Mutating an antibody Fv against a LytTR-type domain protein

The target is an HTH LytTR-type domain-containing protein from Bacillaceae.

Target sequence: MREISGLKKYKFYLVFQGGKELAFETNTDIRTAKREFVNGNIFVTTENKYTINISQLKSLKVKILQ

Starting Fv, numbered sequentially along each chain: VH: EVQLVQSGAEVKKPGSSVKVSCKASGGTFDNLLISWVRQAPGQGLEWMGVILSLIRETNYAQKFQGRVTITADESTSTAYMELSSLRSEDTAVYYCARYDGDGGRSALAYWGQGTLVTVSS VL: NFMLTQPHSVSESPGKTVTISCTRSSGSIASQNVQWYQQRPGSAPTTVIYENNKRPSGVPDRFSGSIDSSSNSASLTISGLKTEDEADYYCQSYGSKKKLLVFGGGTKLTVL

A model of the two together, with the target as the first chain:
Amino acid sequence: MREISGLKKYKFYLVFQGGKELAFETNTDIRTAKREFVNGNIFVTTENKYTINISQLKSLKVKILQ
Amino acid sequence: EVQLVQSGAEVKKPGSSVKVSCKASGGTFDNLLISWVRQAPGQGLEWMGVILSLIRETNYAQKFQGRVTITADESTSTAYMELSSLRSEDTAVYYCARYDGDGGRSALAYWGQGTLVTVSS
Amino acid sequence: NFMLTQPHSVSESPGKTVTISCTRSSGSIASQNVQWYQQRPGSAPTTVIYENNKRPSGVPDRFSGSIDSSSNSASLTISGLKTEDEADYYCQSYGSKKKLLVFGGGTKLTVL
Repeated sequence: MREISGLKKYKFYLVFQGGKELAFETNTDIRTAKREFVNGNIFVTTENKYTINISQLKSLKVKILQ
Repeated sequence: EVQLVQSGAEVKKPGSSVKVSCKASGGTFDNLLISWVRQAPGQGLEWMGVILSLIRETNYAQKFQGRVTITADESTSTAYMELSSLRSEDTAVYYCARYDGDGGRSALAYWGQGTLVTVSS
Repeated sequence: NFMLTQPHSVSESPGKTVTISCTRSSGSIASQNVQWYQQRPGSAPTTVIYENNKRPSGVPDRFSGSIDSSSNSASLTISGLKTEDEADYYCQSYGSKKKLLVFGGGTKLTVL
């Protein structure tokens, strides 16, 4: 059987400083993925092109989809 | 108004460890990208490491890798820096410092009062 | 893995203008933001410039910051010098994860 195209591994529910919220699906585990350091901020870029400033996170929840 | 209050001065012998605390007040600790910076007498500022307290992720300066441990306790709004295998050249004032709440782009906006650690035999 | 070089000391008379330089040894000064901290004797540092040229609330507008790509340097300029400006000044930029905050060596400002 082939893997279902477009199904993602994770759904993240993020709240940032200032109260902004983001929920999205991705194959990238932002908790452990490669970090990029820019101007004292810490970023993760997902395979589907979300760029997350993890140094600004107030909360993180994850749902495993597979 | 965010304030960072550090633990008091310490006198330590070579080879021992020190653990400095940094308690945040006047704001929430869940907003914590905390750096530790030290300053030897008559010398400049030297970055030691940072913690992102939400996910307990640390990044240490290569110079201190293996000797420094930075932790946080959200329930008490307190960060800790522990430096092991102390030497006389570790005599310094140790500061905790926090980035502005709009993310680390705003410099170290809030500084603790500093903790003098003296290492002598 | 770069250094920020500052003059060891500068001096100037009250009411005059001083400029403190901060030269980056490798890579572009413009690639990362530059901050400036003031430290009076016995006190913790305080921010006087962030993001190259911005002032925190409460910092007088006689403090200004600039970037010069041609000399690969940042500058702190203090006009209308007051005796209270006598302090150590540090520039700071951002480096790799192994040395995330890079400080200049510091400049002692004397106001004569």

Every structure and outcome here reflects a computed view of the interface, not a laboratory measurement.

1. Problem: Heavy Arg105 grazes target Asn39 and Asn41, light Asn33 rests against target Asn39 and hydrogen-bonds to it through its own backbone, and light Leu101 has no stable contact. After heavy R105G + light N33Y + light L101V, is the Fv predicted to bind more or less avidly? Solution: Apparently neither, so the starting design remains the baseline. Gly105 grazes target Gln56, Val101 stays out of contact, and Tyr33 keeps both interactions, plausibly because a backbone bond can survive a change of side chain.

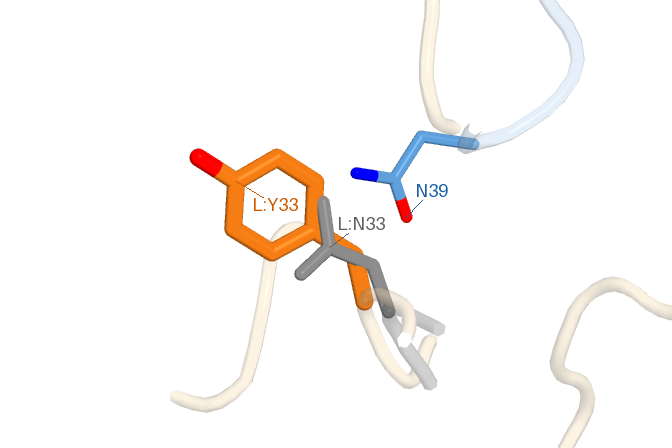
Light N33Y beside target Asn39, with the old side chain gray, the new one orange and the target blue. Only one of the repeated predictions is pictured each time, with dashes for its possible hydrogen bonds; only those that persist from model to model count as bonds in the text.

2. Problem: Light Gln32 hydrogen-bonds to the backbone of target Asn39. Assess whether the light Q32Y mutant is likely to gain or lose affinity. Solution: It is predicted to lose a great deal and is discarded. No reliable binding arrangement emerges. A rigid ring probably cannot reproduce the bond made by glutamine's flexible amide.

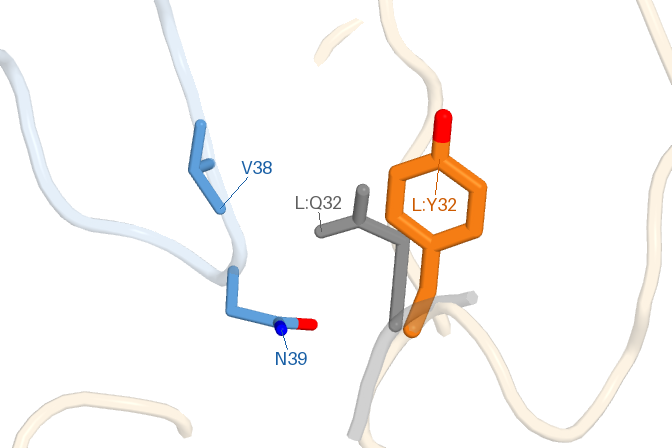
Light Q32Y beside target Val38 and Asn39.

3. Problem: Heavy Leu54 lies against target Leu57, Lys58 and Ser59, while light Asn33 engages target Asn39. How would binding shift with heavy L54D + light N33T? Solution: Predicted binding weakens sharply, and the baseline stands. The Fv can no longer be placed with confidence. Burying a charge where leucine packed is a plausible cause, though the threonine may share the blame.

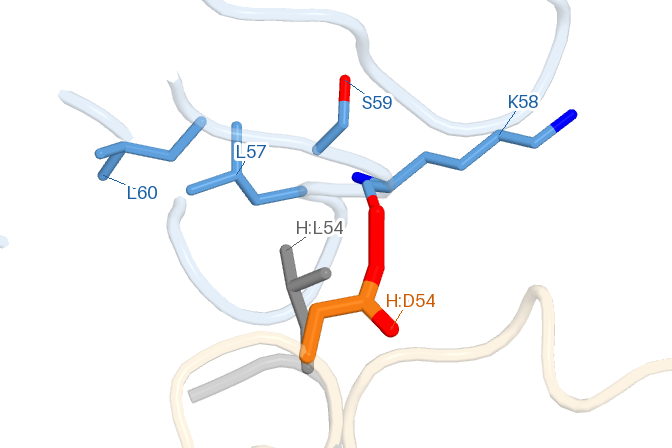
Heavy L54D beside target Leu57, Lys58, Ser59 and Leu60.

4. Problem: Light Ser96 has no lasting contact with the target. After light S96T, is modelled binding more or less avid? Solution: It looks unchanged, and the mutation is not kept. Thr96 also stays clear of the target, which may be why its extra methyl matters little. Heavy Asn31 gains packing and a hydrogen bond to the backbone of target Leu57, without evident benefit.

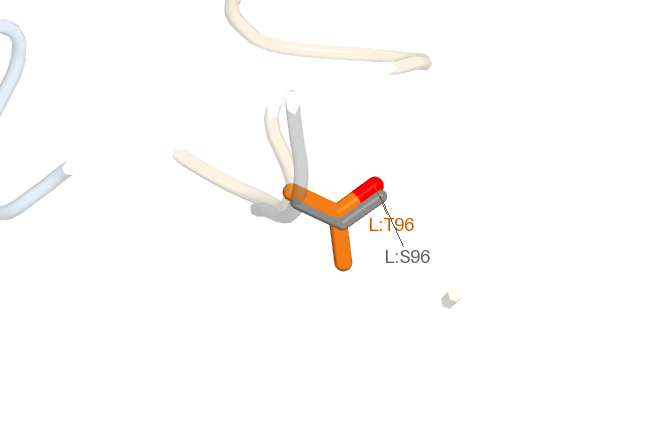
Light S96T, with no target residue near enough to draw.

5. Problem: Light Tyr94 covers target Asn39 and Gly40. Assess whether light Y94F is likely to raise or lower affinity. Solution: Predicted affinity rises, and this mutant becomes the baseline. Phe94 covers the same two residues, and heavy Leu32 now meets target Gln17. The hydroxyl at the ring's tip seems dispensable and may be costly to bury, although the local contacts do not explain the gain.

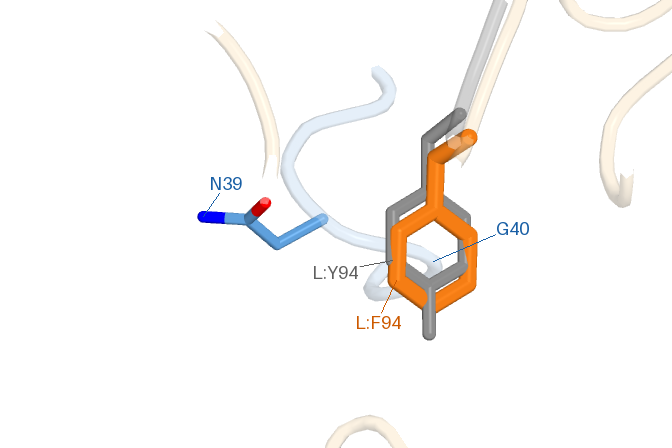
Light Y94F beside target Asn39 and Gly40.

6. Problem: Heavy Phe29 makes no consistent target contact. How would binding shift if the Fv took on heavy F29S? Solution: It is predicted to stay about the same, so the baseline is retained. Ser29 makes no contact either, suggesting that this side chain contributes little to recognition.

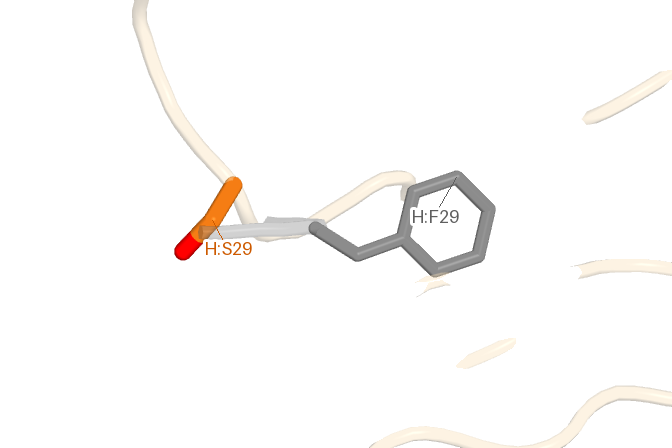
Heavy F29S, with no target residue close enough to show.

7. Problem: Heavy Leu52 sits against target Ile54 and Ser55. After heavy L52G, does the Fv bind more or less avidly? Solution: Far less avidly, the prediction suggests, and leucine stays. The mutant has no dependable bound structure. Glycine probably removes hydrophobic packing against target Ile54 and may also loosen the CDR-H2 loop.

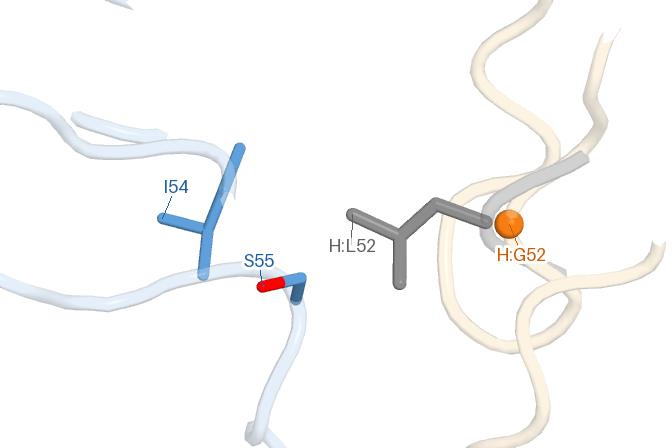
Heavy L52G beside target Ile54 and Ser55.

8. Problem: Heavy Tyr99, in CDR-H3, only brushes target Gly40. Assess whether the heavy Y99H mutant is likely to gain or lose affinity. Solution: It is expected to lose affinity and is set aside. His99 has no stable target contact, while heavy Leu32 and Leu33 lose their packing against target Gln17 and Ser55, respectively. The larger tyrosine may therefore help position neighbouring CDR-H1.

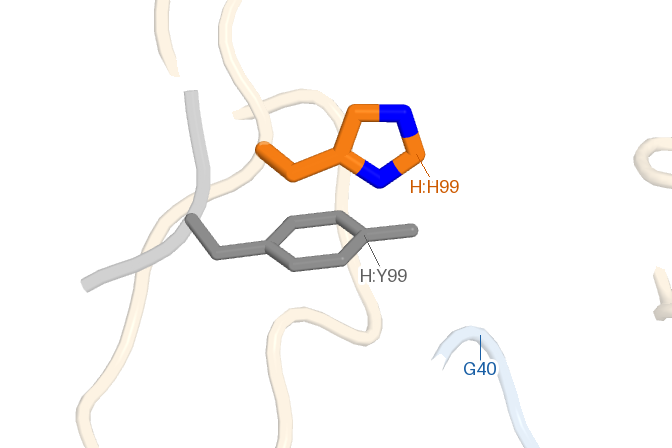
Heavy Y99H beside target Gly40.

9. Problem: Heavy Leu52 contacts target Ile54 and Ser55, heavy Gly101 skims target Gln17 and Gly18, and heavy Asp102 has no regular target partner. How would binding shift with heavy L52W + G101Q + D102E? Solution: It is predicted to weaken, so none is kept. Trp52 meets target Ile42 and Ser55, Gln101 skims target Gln17, Ser55 and Gln56, and Glu102 just reaches target Gln17. Heavy Asn31 gains a bond to the backbone of target Leu57, but heavy Leu32, Leu33 and Glu57 lose packing against target Gln17, Ser55 and Arg35, respectively. The combined bulk may unseat the heavy chain.

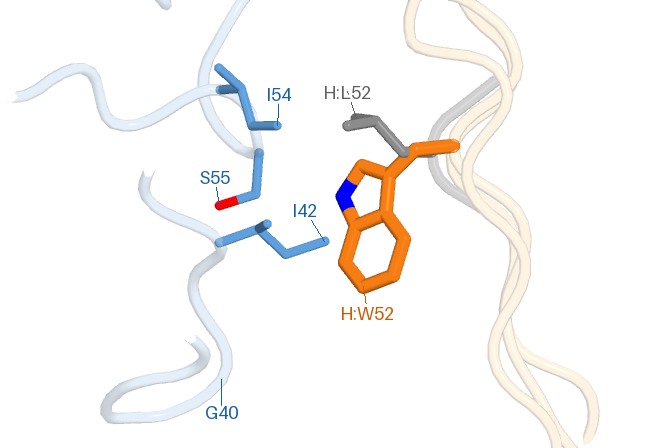
Heavy L52W beside target Gly40, Ile42, Ile54 and Ser55.

10. Problem: Heavy Leu52 covers target Ile54 and Ser55, heavy Leu54 covers target Leu57 through Ser59, and light Leu100 leans on target Phe37. After heavy L52V + heavy L54K + light L100G, is predicted binding more or less avid? Solution: Much less avid, it seems, and the baseline holds. No convincing complex is found. Shrinking two leucines and giving a third position a charge probably removes too much hydrophobic contact, but the effects cannot be separated.

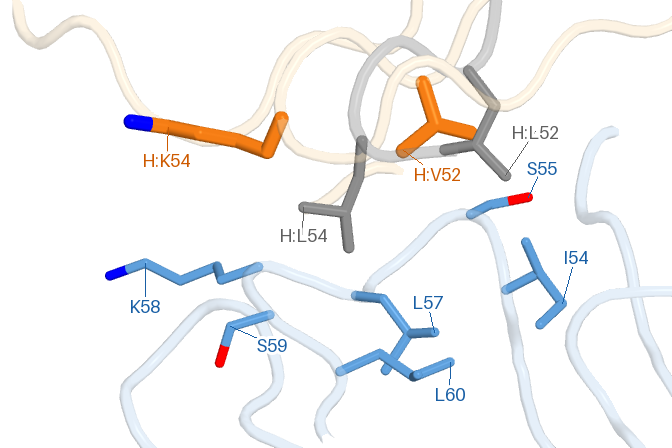
Heavy L52V + L54K beside target Ile54, Ser55 and Leu57 through Leu60.

11. Problem: Light Phe94 rests on target Asn39 and Gly40. Assess whether the light F94A mutant is likely to gain or lose affinity. Solution: A large loss is predicted, and phenylalanine is retained. The mutant's placement on the target is uncertain. Alanine presumably offers this loop too little, having neither a broad packing surface nor a hydrogen-bonding side chain.

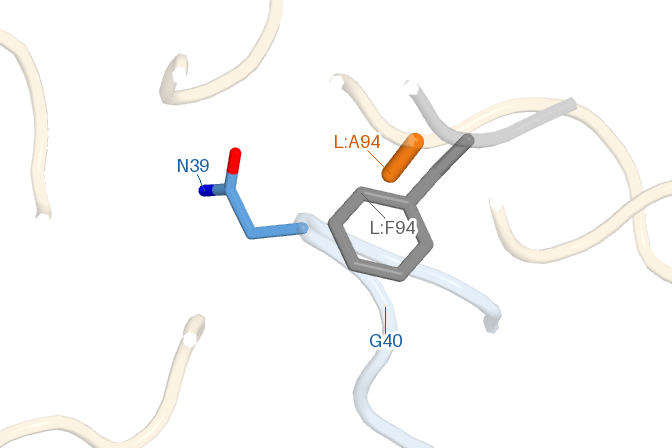
Light F94A beside target Asn39 and Gly40.

12. Problem: Light Phe94 meets target Asn39 and Gly40, and light Leu100 meets target Phe37. How would binding shift with light F94Y + L100I? Solution: Computed binding weakens greatly, and the pair is dropped. Both new residues keep those partners, but heavy Leu32 loses target Gln17 and heavy Leu54 loses target Lys58. Restoring tyrosine undoes an earlier gain, and isoleucine's branch near the backbone may fit less well. The contacts alone do not account for so large a loss.

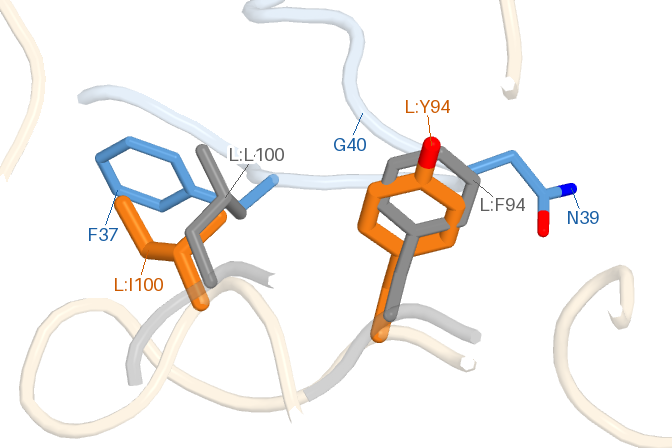
Light F94Y + L100I beside target Phe37, Asn39 and Gly40.

13. Problem: Heavy Gly101 brushes target Gln17 and Gly18, heavy Ser106 brushes target Asn39, and light Gln32 bonds to that asparagine's backbone. After heavy G101R + heavy S106F + light Q32L, does the Fv bind more or less avidly? Solution: Far less avidly, by prediction, so the baseline is unchanged. Arg101 only grazes target Gln17, Phe106 finds no steady partner, and light Leu32 scarcely reaches target Asn39. Heavy Leu32 and Leu33 also lose target Gln17 and Ser55. Losing the glutamine's hydrogen bond is a likely contributor, consistent with light Q32Y, though added bulk in CDR-H3 may hurt too.

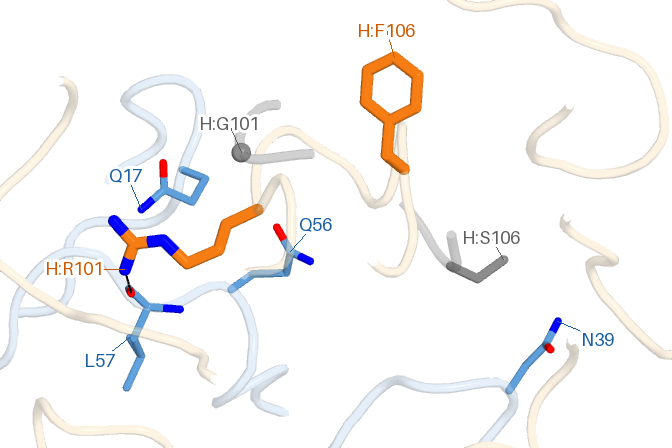
Heavy G101R + S106F beside target Gln17, Asn39, Gln56 and Leu57.

14. Problem: Heavy Leu33 contacts target Ser55, heavy Ile55 lightly touches target Arg31, Arg35 and Ile54, and light Asn33 engages target Asn39. Assess whether heavy L33V + heavy I55F + light N33Y is likely to raise or lower affinity. Solution: Predicted affinity rises, and all three join the baseline. Heavy Val33 and light Tyr33 preserve the old contacts, while Phe55 settles against target Arg31, Ile54, Leu57 and Leu60. Heavy Asn31 gains bonds to the backbones of target Ile54 and Leu57, and heavy Leu52 trades target Ser55 for Ile42. Heavy Leu32 and Leu54 lose target Gln17 and Lys58. The ring plausibly fills a largely hydrophobic patch that isoleucine hardly reached, though no mutant tests it alone.

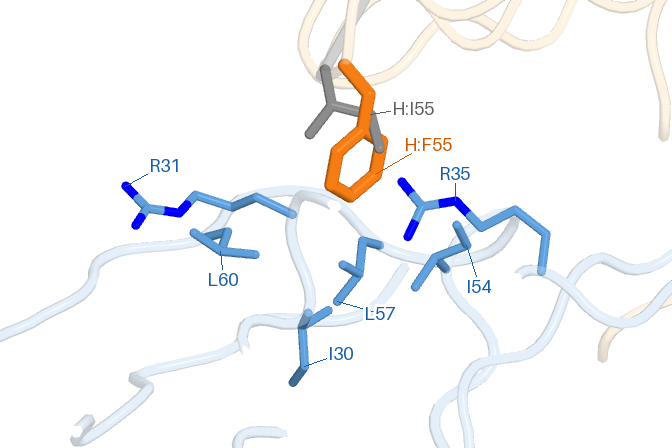
Heavy I55F beside target Ile30, Arg31, Arg35, Ile54, Leu57 and Leu60.

15. Problem: Heavy Asn59 lies against target Phe37, and light Phe94 against target Asn39 and Gly40. How would binding shift with heavy N59L + light F94S? Solution: It is predicted to strengthen, and both mutations are kept. Leu59 contacts target Phe37 and Ile42, a nonpolar pair that should suit it better than an amide. Ser94 still touches target Asn39 and now hydrogen-bonds to the backbone of target Gly40, while heavy Ser106 loses a bond to the backbone of target Asn39. The new bond, unavailable to alanine, may compensate for the missing ring, but either mutation could drive the gain.

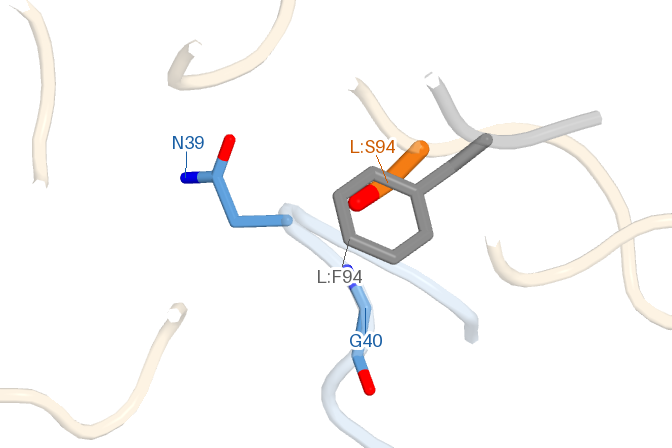
Light F94S beside target Asn39 and Gly40.

The best design carries heavy L33V + I55F + N59L and light N33Y + Y94S. Its interface is confidently modelled, and its predicted binding is far better than that of the starting Fv.

Final sequence: VH: EVQLVQSGAEVKKPGSSVKVSCKASGGTFDNLVISWVRQAPGQGLEWMGVILSLFRETLYAQKFQGRVTITADESTSTAYMELSSLRSEDTAVYYCARYDGDGGRSALAYWGQGTLVTVSS VL: NFMLTQPHSVSESPGKTVTISCTRSSGSIASQYVQWYQQRPGSAPTTVIYENNKRPSGVPDRFSGSIDSSSNSASLTISGLKTEDEADYYCQSSGSKKKLLVFGGGTKLTVL

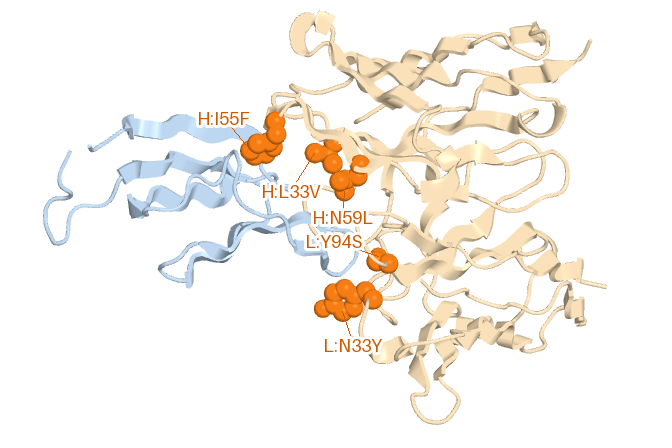
The final complex, with the target pale blue, the Fv pale orange and side chains that differ from the start as orange spheres.

The predictions favor a hydrophobic CDR-H2 face: heavy Leu52 against target Ile42 and Ile54, heavy Leu54 beside target Ser59, heavy Phe55 among target Arg31, Ile54, Leu57 and Leu60, and heavy Leu59 on target Phe37 and Ile42. Light Lys97 and Leu100 also cover target Phe37, and acidic heavy Glu57 forms a salt bridge with target Arg35.

At the target's Asn39 and Gly40 loop, they favor side chains that hydrogen-bond to its backbone, namely light Gln32, light Ser94 and heavy Tyr99. Light position 94 also accepts phenylalanine, and light position 33 takes asparagine or tyrosine.

They disfavor glycine at heavy 52, histidine at heavy 99, alanine at light 94 and tyrosine at light 32. Charges at heavy 54, tryptophan or valine at heavy 52, leucine at light 32 and replacements for light Leu100 also fare poorly, though each appears only alongside other mutations.